# Recognition of ribosomal protein uS19 by a nanobody

Target, small ribosomal subunit protein uS19 from unclassified Mycoplasmatales: MSRSLKKELFINPKLKKKIDEYNKKIAELLKQGDEQKEIDKIYSNPIKVWSRSSTIYPEMIGFTIEIHKGKGFTKRQITQNMVGHKLGVFSPTRKTGKKGKAGTH

Starting nanobody: EVQLVESGGGLVQTGDSLRLSCAASGSSMYFAYPAWFRQAPGKQRELVARVYGNDDPYYADFAKVRFTISRDTAKQTVYLQMSSLRPEDTAVYYCAVLQGPRLYWGQGTQVTVSS

The predicted pose of the binder on its target:
Amino acid sequence: MSRSLKKELFINPKLKKKIDEYNKKIAELLKQGDEQKEIDKIYSNPIKVWSRSSTIYPEMIGFTIEIHKGKGFTKRQITQNMVGHKLGVFSPTRKTGKKGKAGTH
Amino acid sequence: EVQLVESGGGLVQTGDSLRLSCAASGSSMYFAYPAWFRQAPGKQRELVARVYGNDDPYYADFAKVRFTISRDTAKQTVYLQMSSLRPEDTAVYYCAVLQGPRLYWGQGTQVTVSS
Repeated sequence: MSRSLKKELFINPKLKKKIDEYNKKIAELLKQGDEQKEIDKIYSNPIKVWSRSSTIYPEMIGFTIEIHKGKGFTKRQITQNMVGHKLGVFSPTRKTGKKGKAGTH
Repeated sequence: EVQLVESGGGLVQTGDSLRLSCAASGSSMYFAYPAWFRQAPGKQRELVARVYGNDDPYYADFAKVRFTISRDTAKQTVYLQMSSLRPEDTAVYYCAVLQGPRLYWGQGTQVTVSS
């Protein structure tokens, strides 16, 4: 009946494991009523990700992800509106403005 | 930005049940990690319960049997059902929501349990 709500979404297992580890650390800090500074440090610690085909899921919101693009990475902080999209969408492998480049704009 | 308003506190007797509500605005509760904390007079604030995505809730030892956290994402509300209340449960109860990377707090609702 709700099969469509359980569509298979690919998430690289290493990425999921790292996100789960960090969220557990955050949950422990919340247990103690800890300062926002310690939580911010966890969220800002970049996670390098090669699997551009991973789908962004809700537990990733707030984390800083460096998404592979062939030569290097694109650094993005995950926001709510990114959930459901693949990571690769936010790290294009083609240079923006490549077709219209020549100092325009 | 998430705004939180707690309600449902009050004066009750030992053994009573009470249901606290926390209404959230500004973000979907599905994408947030709600929790309940409490602070008794002269004590440090302590975690009561939290919900972590769709994972099973976590409860402090004192709450594990008697309290239930839940949420209704359609109503953007998180609940704390408290049963078999005792005088030591007397505290201000706070709703907190982590909408990464920001942690938001409500103003609190007083629960007083008389013997």

The target site spans a helical surface bearing Asn23, Ile26, Ala27, Leu30, Lys31, Gln36 and Tyr43, and a neighbouring patch formed by Pro58 to Thr64 and Gln77 to Gln80. At the outset, binder Phe37, Leu98 and Leu103 gather around target Leu30, while binder Leu47 and Tyr58 lie against target Lys31.

Numbering runs sequentially along each chain, not by an antibody scheme. All structures and outcomes here are computed predictions, not measurements. Each mutant is made from, and compared with, the best design so far, called the template.

## 1. Y33L/G100R/P101D

The predicted effect of Y33L/G100R/P101D is strongly negative. In the template, CDR3 Pro101 rests on target Tyr43 and hydrogen-bonds through its backbone to target Gln36, while binder Tyr33 and Gly100 only graze the site. The mutant cannot be placed reliably, so the role of its new charges is unknown.

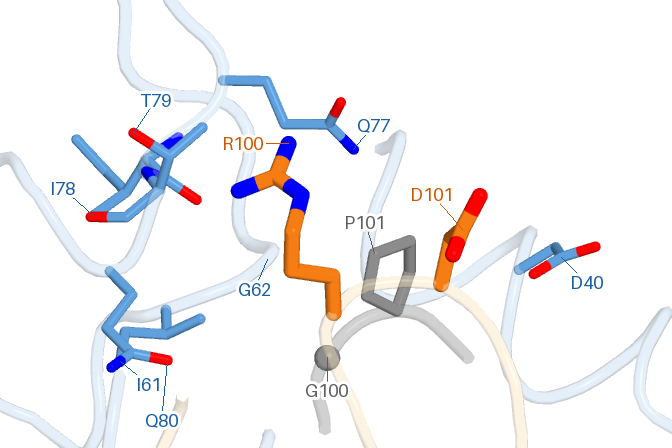
P101D and G100R laid onto the template's pose, with old side chains gray, new ones orange and target residues, including Asp40, Ile61 and Gln77, blue. Throughout, dashed lines are the polar contacts of just the one model drawn; some don't hold up in repeat predictions, and the text doesn't count them.

## 2. S28N/M29G/G100F

S28N/M29G/G100F scores below the template. CDR1 Ser28 and Met29 contribute little contact, and binder Gly100 just brushes target Tyr43, Ile61 and Gly62. A rigid ring may fit poorly there, but no dependable pose supports that inference.

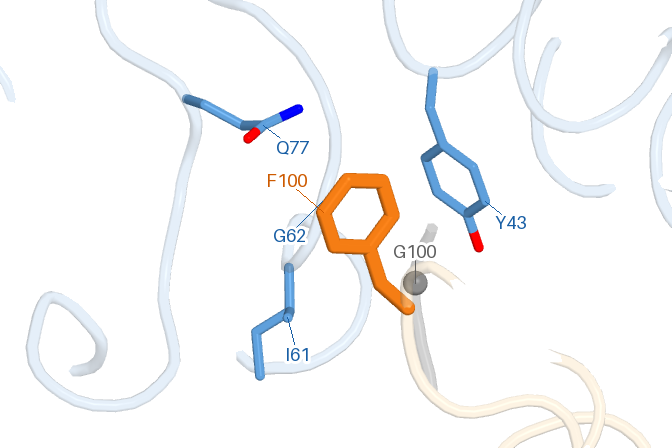
G100F with target Tyr43, Ile61, Gly62 and Gln77.

## 3. Y33V/Y52H/L103T

Y33V/Y52H/L103T has a negative predicted effect. It replaces CDR2 Tyr52, which hydrogen-bonds to target Asn23, and puts a smaller, polar threonine where binder Leu103 meets target Leu30. Either change could be costly, though the new binding mode is uncertain.

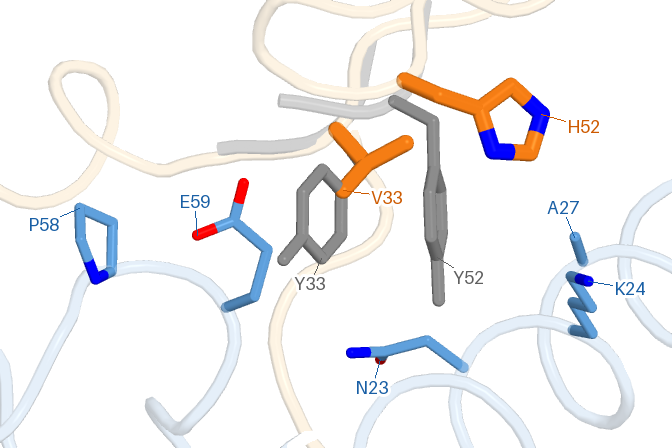
Y52H and Y33V laid onto the template's pose, with target Asn23, Ala27, Pro58 and Glu59.

## 4. F31I/Y58K/G100L

The mutant F31I/Y58K/G100L scores far below the template. CDR1 Phe31 ordinarily covers target Pro58, Ile61 and Gln80, and CDR2 Tyr58 leans on target Lys31. Losing both rings and bringing two lysines together are plausible liabilities, but the mutant has no clear pose to inspect.

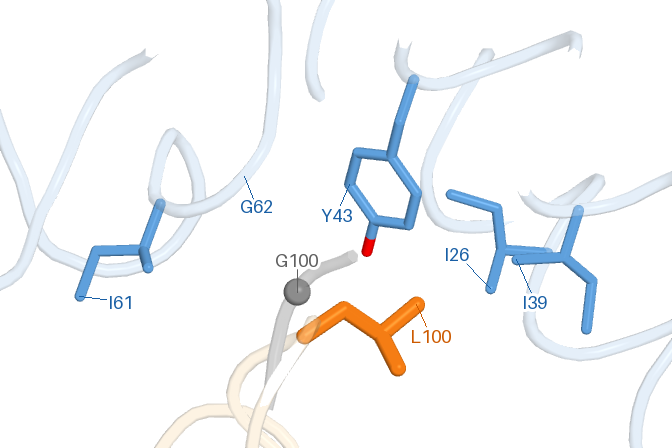
G100L with target Ile26, Ile39, Tyr43 and Ile61.

## 5. F31V/L98V/P101Q

For F31V/L98V/P101Q, the predicted effect is negative. The valines shorten two hydrophobic binder side chains: Phe31, and Leu98, which reaches target Leu30 and Tyr43. Poorer packing is a possible cause, although the mutant's contacts remain unresolved.

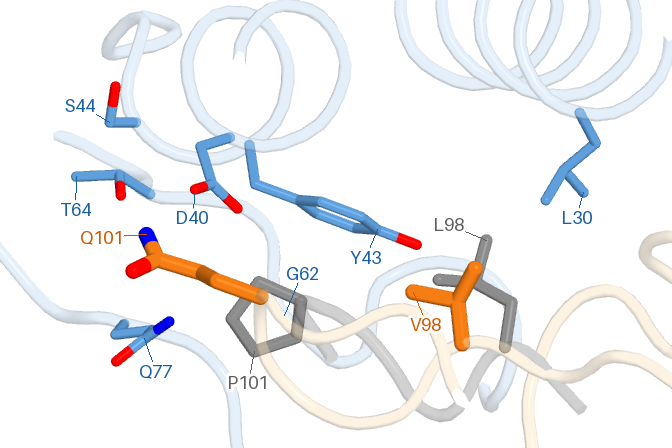
P101Q and L98V with target Leu30, Tyr43, Ser44 and Thr64.

## 6. Y30F/Y52M/P101R

Y30F/Y52M/P101R scores far above the template and replaces it, carrying all three mutations forward.

Binder Arg101 keeps proline's backbone bond to target Gln36 and its contact with Tyr43. It adds hydrogen bonds to target Ser44 and Thr64 and to the backbone of Tyr43 and Gly62, and lies against Gln77. A guanidinium group donates hydrogen bonds in several directions, which suits such a cluster of oxygen atoms.

Binder Met52 gives up tyrosine's hydrogen bond but spreads its flexible side chain over target Asn23, Ile26 and Ala27. Binder Phe30, like the tyrosine before it, makes no lasting contact. Elsewhere, binder Arg50 engages target Ala27 and Leu30, and the binder's Gly100 backbone bonds to target Tyr43. The Arg101 network is an attractive explanation, but no mutation is tested alone.

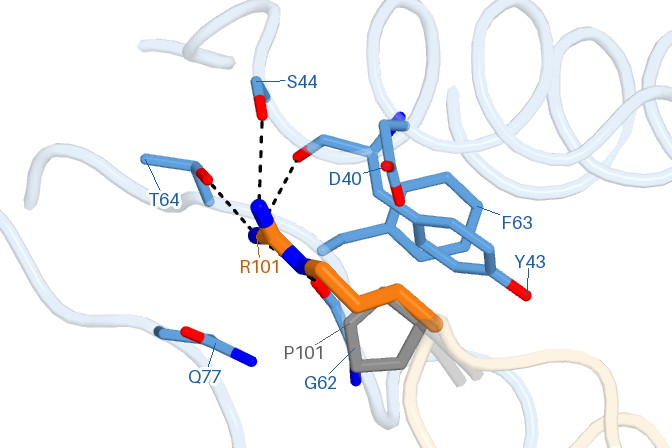
P101R with target Tyr43, Ser44, Gly62, Thr64 and Gln77.

## 7. Y58M/R101K/R102K

The predicted effect of Y58M/R101K/R102K is large and negative. Lysine preserves the charge of binder Arg101 but lacks its broad array of donors, suggesting that charge alone may not suffice. The binder also loses the Tyr58 ring beside target Lys31, and no reliable pose separates these causes.

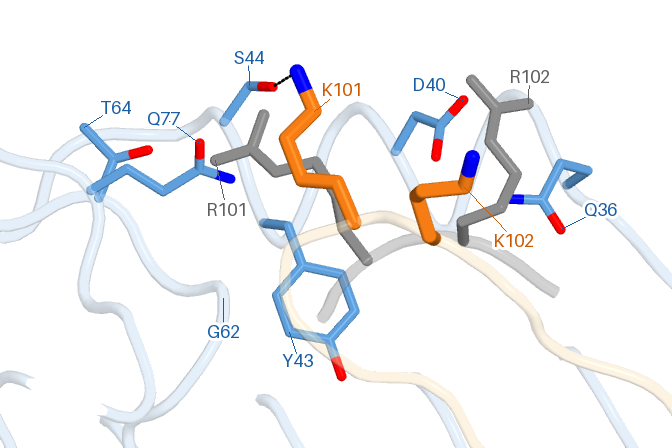
R101K and R102K with target Gln36, Tyr43, Ser44 and Thr64.

## 8. M52G/R101Y/L103V

With M52G/R101Y/L103V, the design scores far below the template. Glycine removes the binder side chain covering target Ile26 and Ala27, and tyrosine is unlikely to reproduce the hydrogen bonds of binder Arg101. Where the mutant sits is uncertain.

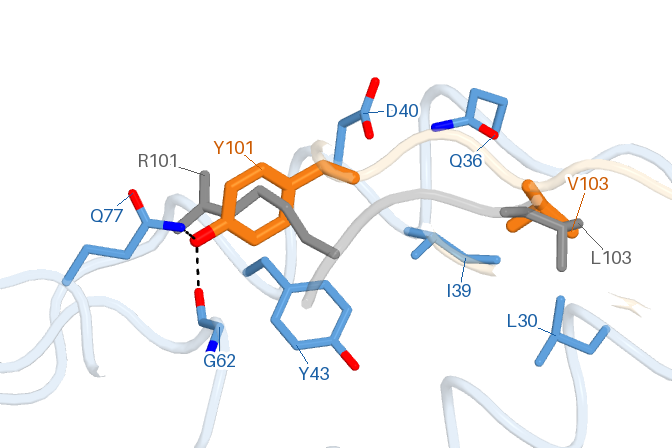
R101Y and L103V with target Leu30, Gln36, Tyr43 and Gln77.

## 9. F31R/G53R/N54Q

F31R/G53R/N54Q scores below the template. Binder Arg31 still meets target Pro58 and Ile61, exchanging Gln80 for Val83. Binder Arg53 only skims target Glu59 despite their opposite charges, and Gln54 loses asparagine's hydrogen bond to that glutamate. Contacts from binder Arg50 and Gly100 also disappear, so the cost may extend beyond the mutated positions.

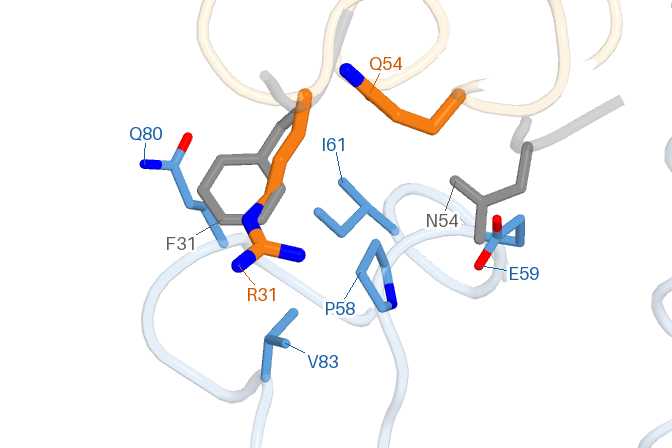
F31R and N54Q with target Pro58, Glu59, Ile61 and Val83.

## 10. A32L/Y58K/G100M

A32L/Y58K/G100M has a strongly negative predicted effect. Binder Met100 trades glycine's backbone bond to target Tyr43 for packing on Gly62, Gln77 and Thr79. However, binder Phe31 leaves target Pro58, Ile61 and Gln80, and its new neighbour Leu32 hardly touches that patch. Binder Lys58 also loses tyrosine's contact with target Lys31. These losses probably outweigh the new packing.

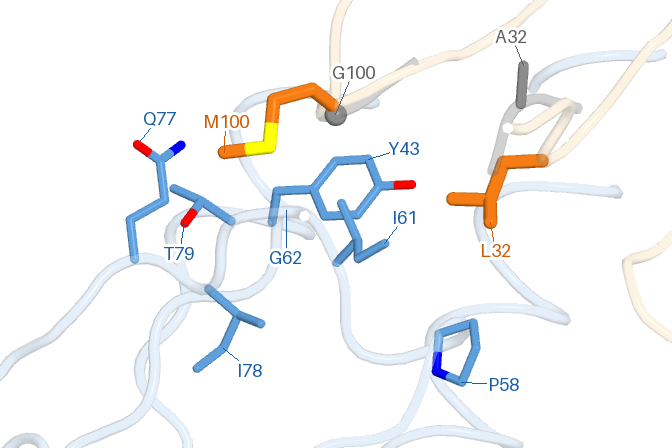
G100M and A32L with target Pro58, Ile61, Gly62, Gln77 and Thr79.

## 11. F31L/Y33I/R102N

The combination F31L/Y33I/R102N scores far below the template. Of the binder residues replaced, only Phe31 makes substantial contact. Losing its ring from target Pro58 and Ile61 may matter most, but without a trustworthy pose this remains a guess.

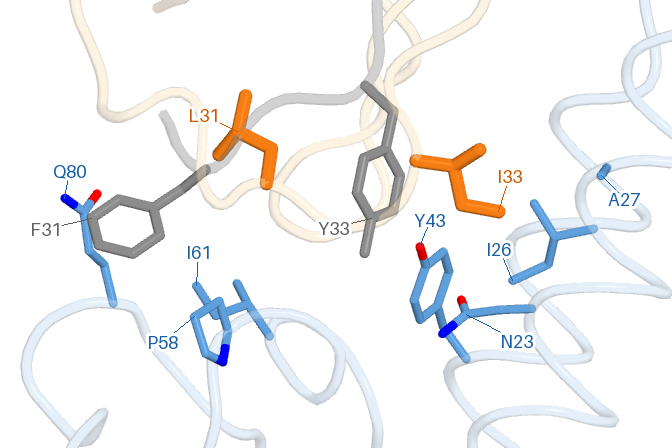
F31L and Y33I with target Ile26, Ala27, Pro58 and Ile61.

## 12. F30Y/R101F/L103T

A large negative effect is predicted for F30Y/R101F/L103T. The side chain of binder Phe101 cannot replace arginine's hydrogen bonds, and Thr103 offers less nonpolar surface to target Leu30. Both seem likelier causes than reverting binder position 30, which has no steady contact, though the complex is poorly defined.

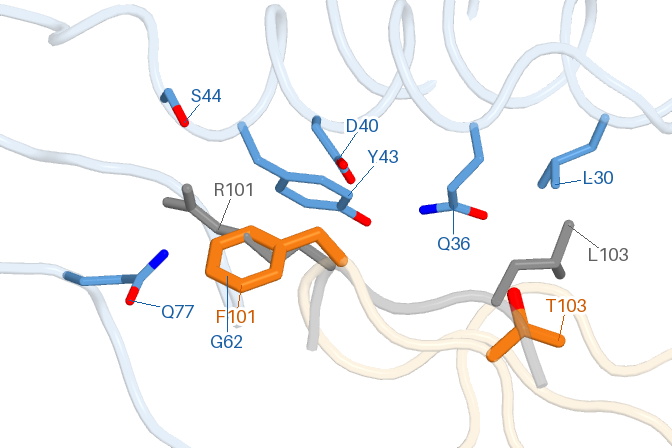
R101F and L103T with target Leu30, Gln36, Tyr43 and Ser44.

## 13. G53D/Y58G/L103V

G53D/Y58G/L103V scores far below the template. Binder Val103 retains leucine's contacts with target Leu30 and Gln36, which points suspicion toward CDR2. There Gly58 no longer reaches target Lys31, and Asp53 stays clear of target Glu59, perhaps through charge repulsion. Binder Phe37, Arg50 and Met52 also lose some packing, which a new hydrogen bond from binder Tyr33 to target Asn23 apparently cannot offset.

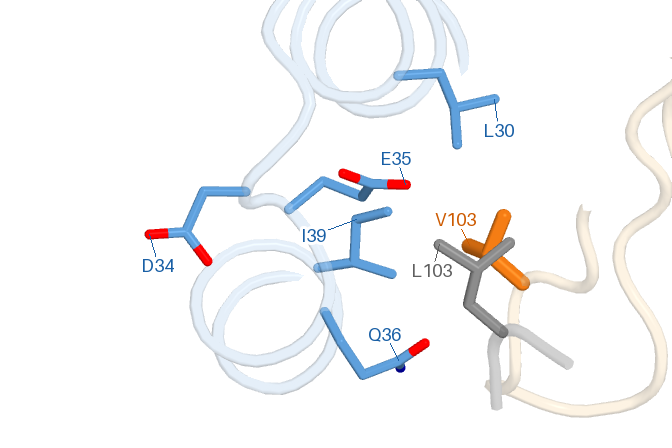
L103V with target Leu30, Glu35, Gln36 and Ile39.

## 14. Y58D/R101L/R102H

For Y58D/R101L/R102H, the predicted effect is strongly negative. Binder Asp58 could in principle pair with target Lys31, but it sacrifices the ring that rests there, while binder Leu101 lacks arginine's side-chain donors. No convincing pose emerges to show which matters.

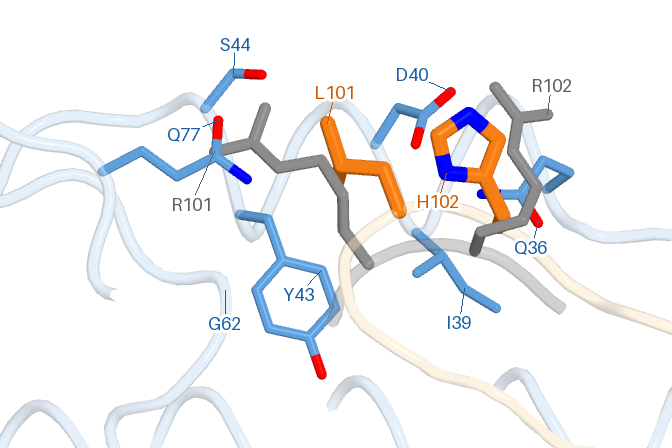
R101L and R102H laid onto the template's pose, with target Gln36, Asp40, Tyr43 and Ser44.

## 15. M29G/Y33I/G100M

The predicted effect of M29G/Y33I/G100M is positive, and this mutant becomes the template.

Where binder Tyr33 made only glancing contact, Ile33 settles on target Ile26, Ala27 and Leu30, matching an aliphatic side chain to a nonpolar helix face. Binder Met100 again exchanges glycine's backbone bond for packing along target Gly62, Gln77 and Thr79. CDR1 also rearranges: Gly29 brushes target Gln80, Phe31 disengages, and Phe30 takes over, covering target Pro58, Glu59 and Ile61. Glycine's flexibility may permit this shift.

Each of these mutations has appeared in a lower-scoring mutant, so their company matters. Unlike mutant 10, this one accommodates Met100 while keeping a ring on target Pro58 and Ile61.

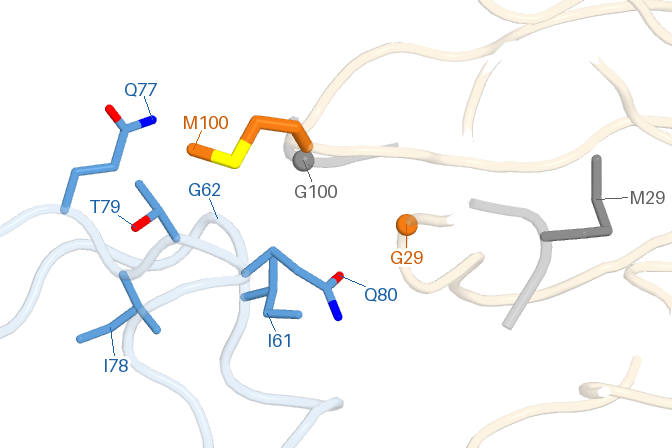
G100M and M29G with target Gly62, Gln77, Thr79 and Gln80.

## 16. S28N/Q99P/M100G

S28N/Q99P/M100G scores far below the template. Binder Ser28 and Gln99 have no persistent contacts, but removing Met100 takes away the side chain spanning target Gly62, Gln77 and Thr79. Proline may also distort CDR3, though the mutant cannot be positioned with confidence.

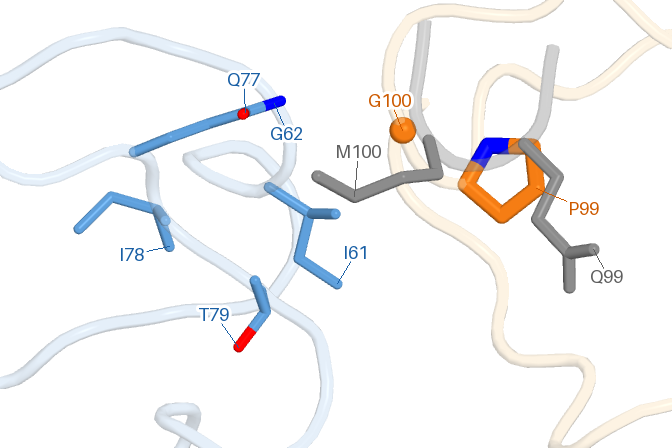
M100G and Q99P with target Gly62, Gln77 and Thr79.

## 17. G29S/M100G/R101I

G29S/M100G/R101I carries a large negative predicted effect. It removes the side chains of binder Met100 and Arg101, which both contact target Gly62 and Gln77, and isoleucine cannot supply arginine's bonds to target Ser44 and Thr64. This double loss may explain why no settled pose appears.

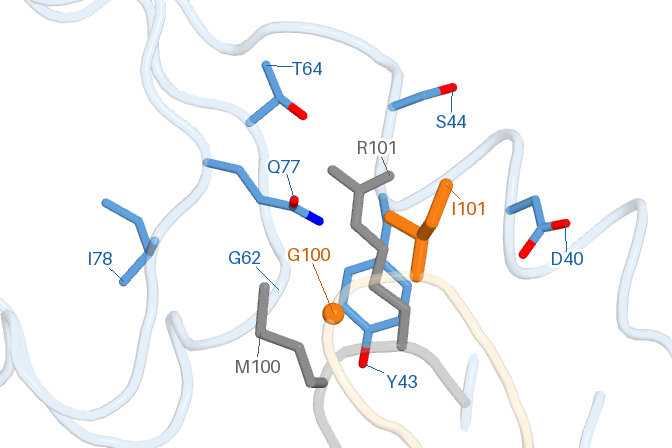
R101I and M100G with target Tyr43, Ser44, Thr64 and Gln77.

## 18. F30G/L98I/R102L

The mutant F30G/L98I/R102L scores far below the template. Binder Gly30 leaves target Pro58, Glu59 and Ile61 without their ring and loses the backbone bond to Gln80. Binder residue 98 shifts from target Ile39 to Leu30 and Tyr43, while binder residue 102 stays peripheral. The missing phenylalanine is the likeliest cause, though it is not isolated.

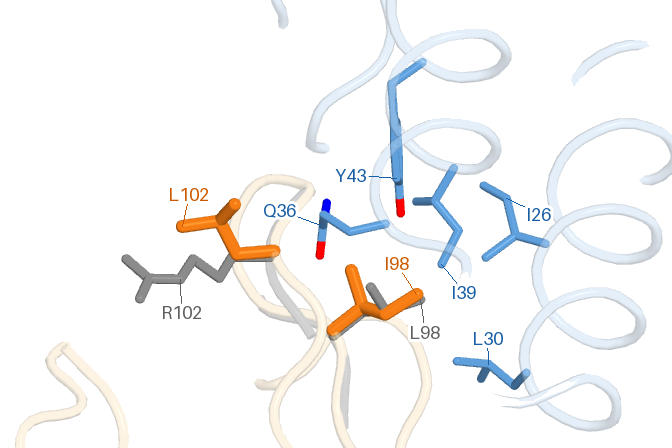
L98I and R102L with target Leu30, Gln36, Ile39 and Tyr43.

## What the target asks of a binder

The best design is mutant 15, which carries M29G/Y30F/Y33I/Y52M/G100M/P101R. It scores far above the starting nanobody, and its interface is predicted with moderate confidence.

Final sequence: EVQLVESGGGLVQTGDSLRLSCAASGSSGFFAIPAWFRQAPGKQRELVARVMGNDDPYYADFAKVRFTISRDTAKQTVYLQMSSLRPEDTAVYYCAVLQMRRLYWGQGTQVTVSS

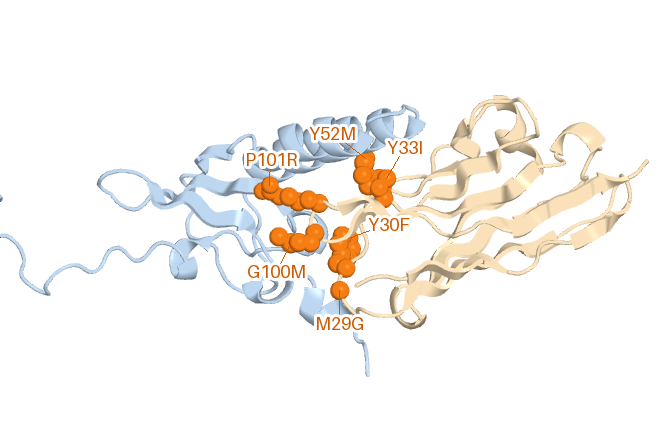
The final complex, with the target pale blue, the binder pale orange and side chains that differ from the start as orange spheres.

Because mutations come in groups, preferences at single positions are inferred. In CDR3, the predictions favor Arg101, donating hydrogen bonds to target Ser44, Thr64 and the Gly62 backbone, beside a flexible Met100 along target Gln77 and Thr79. They favor hydrophobic cover of the target helix from Asn23 to Lys31, supplied by binder Ile33, Phe37, Leu47, Met52, Tyr58 and Leu103. They also favor a CDR1 phenylalanine on target Pro58 and Ile61, whether from position 31 or, as in the final design, position 30.

The predictions disfavor combinations that replace binder Arg101, even with lysine, remove Tyr58, shorten Leu103 or take away the engaged CDR1 ring. New packing appears to pay only when these contacts survive.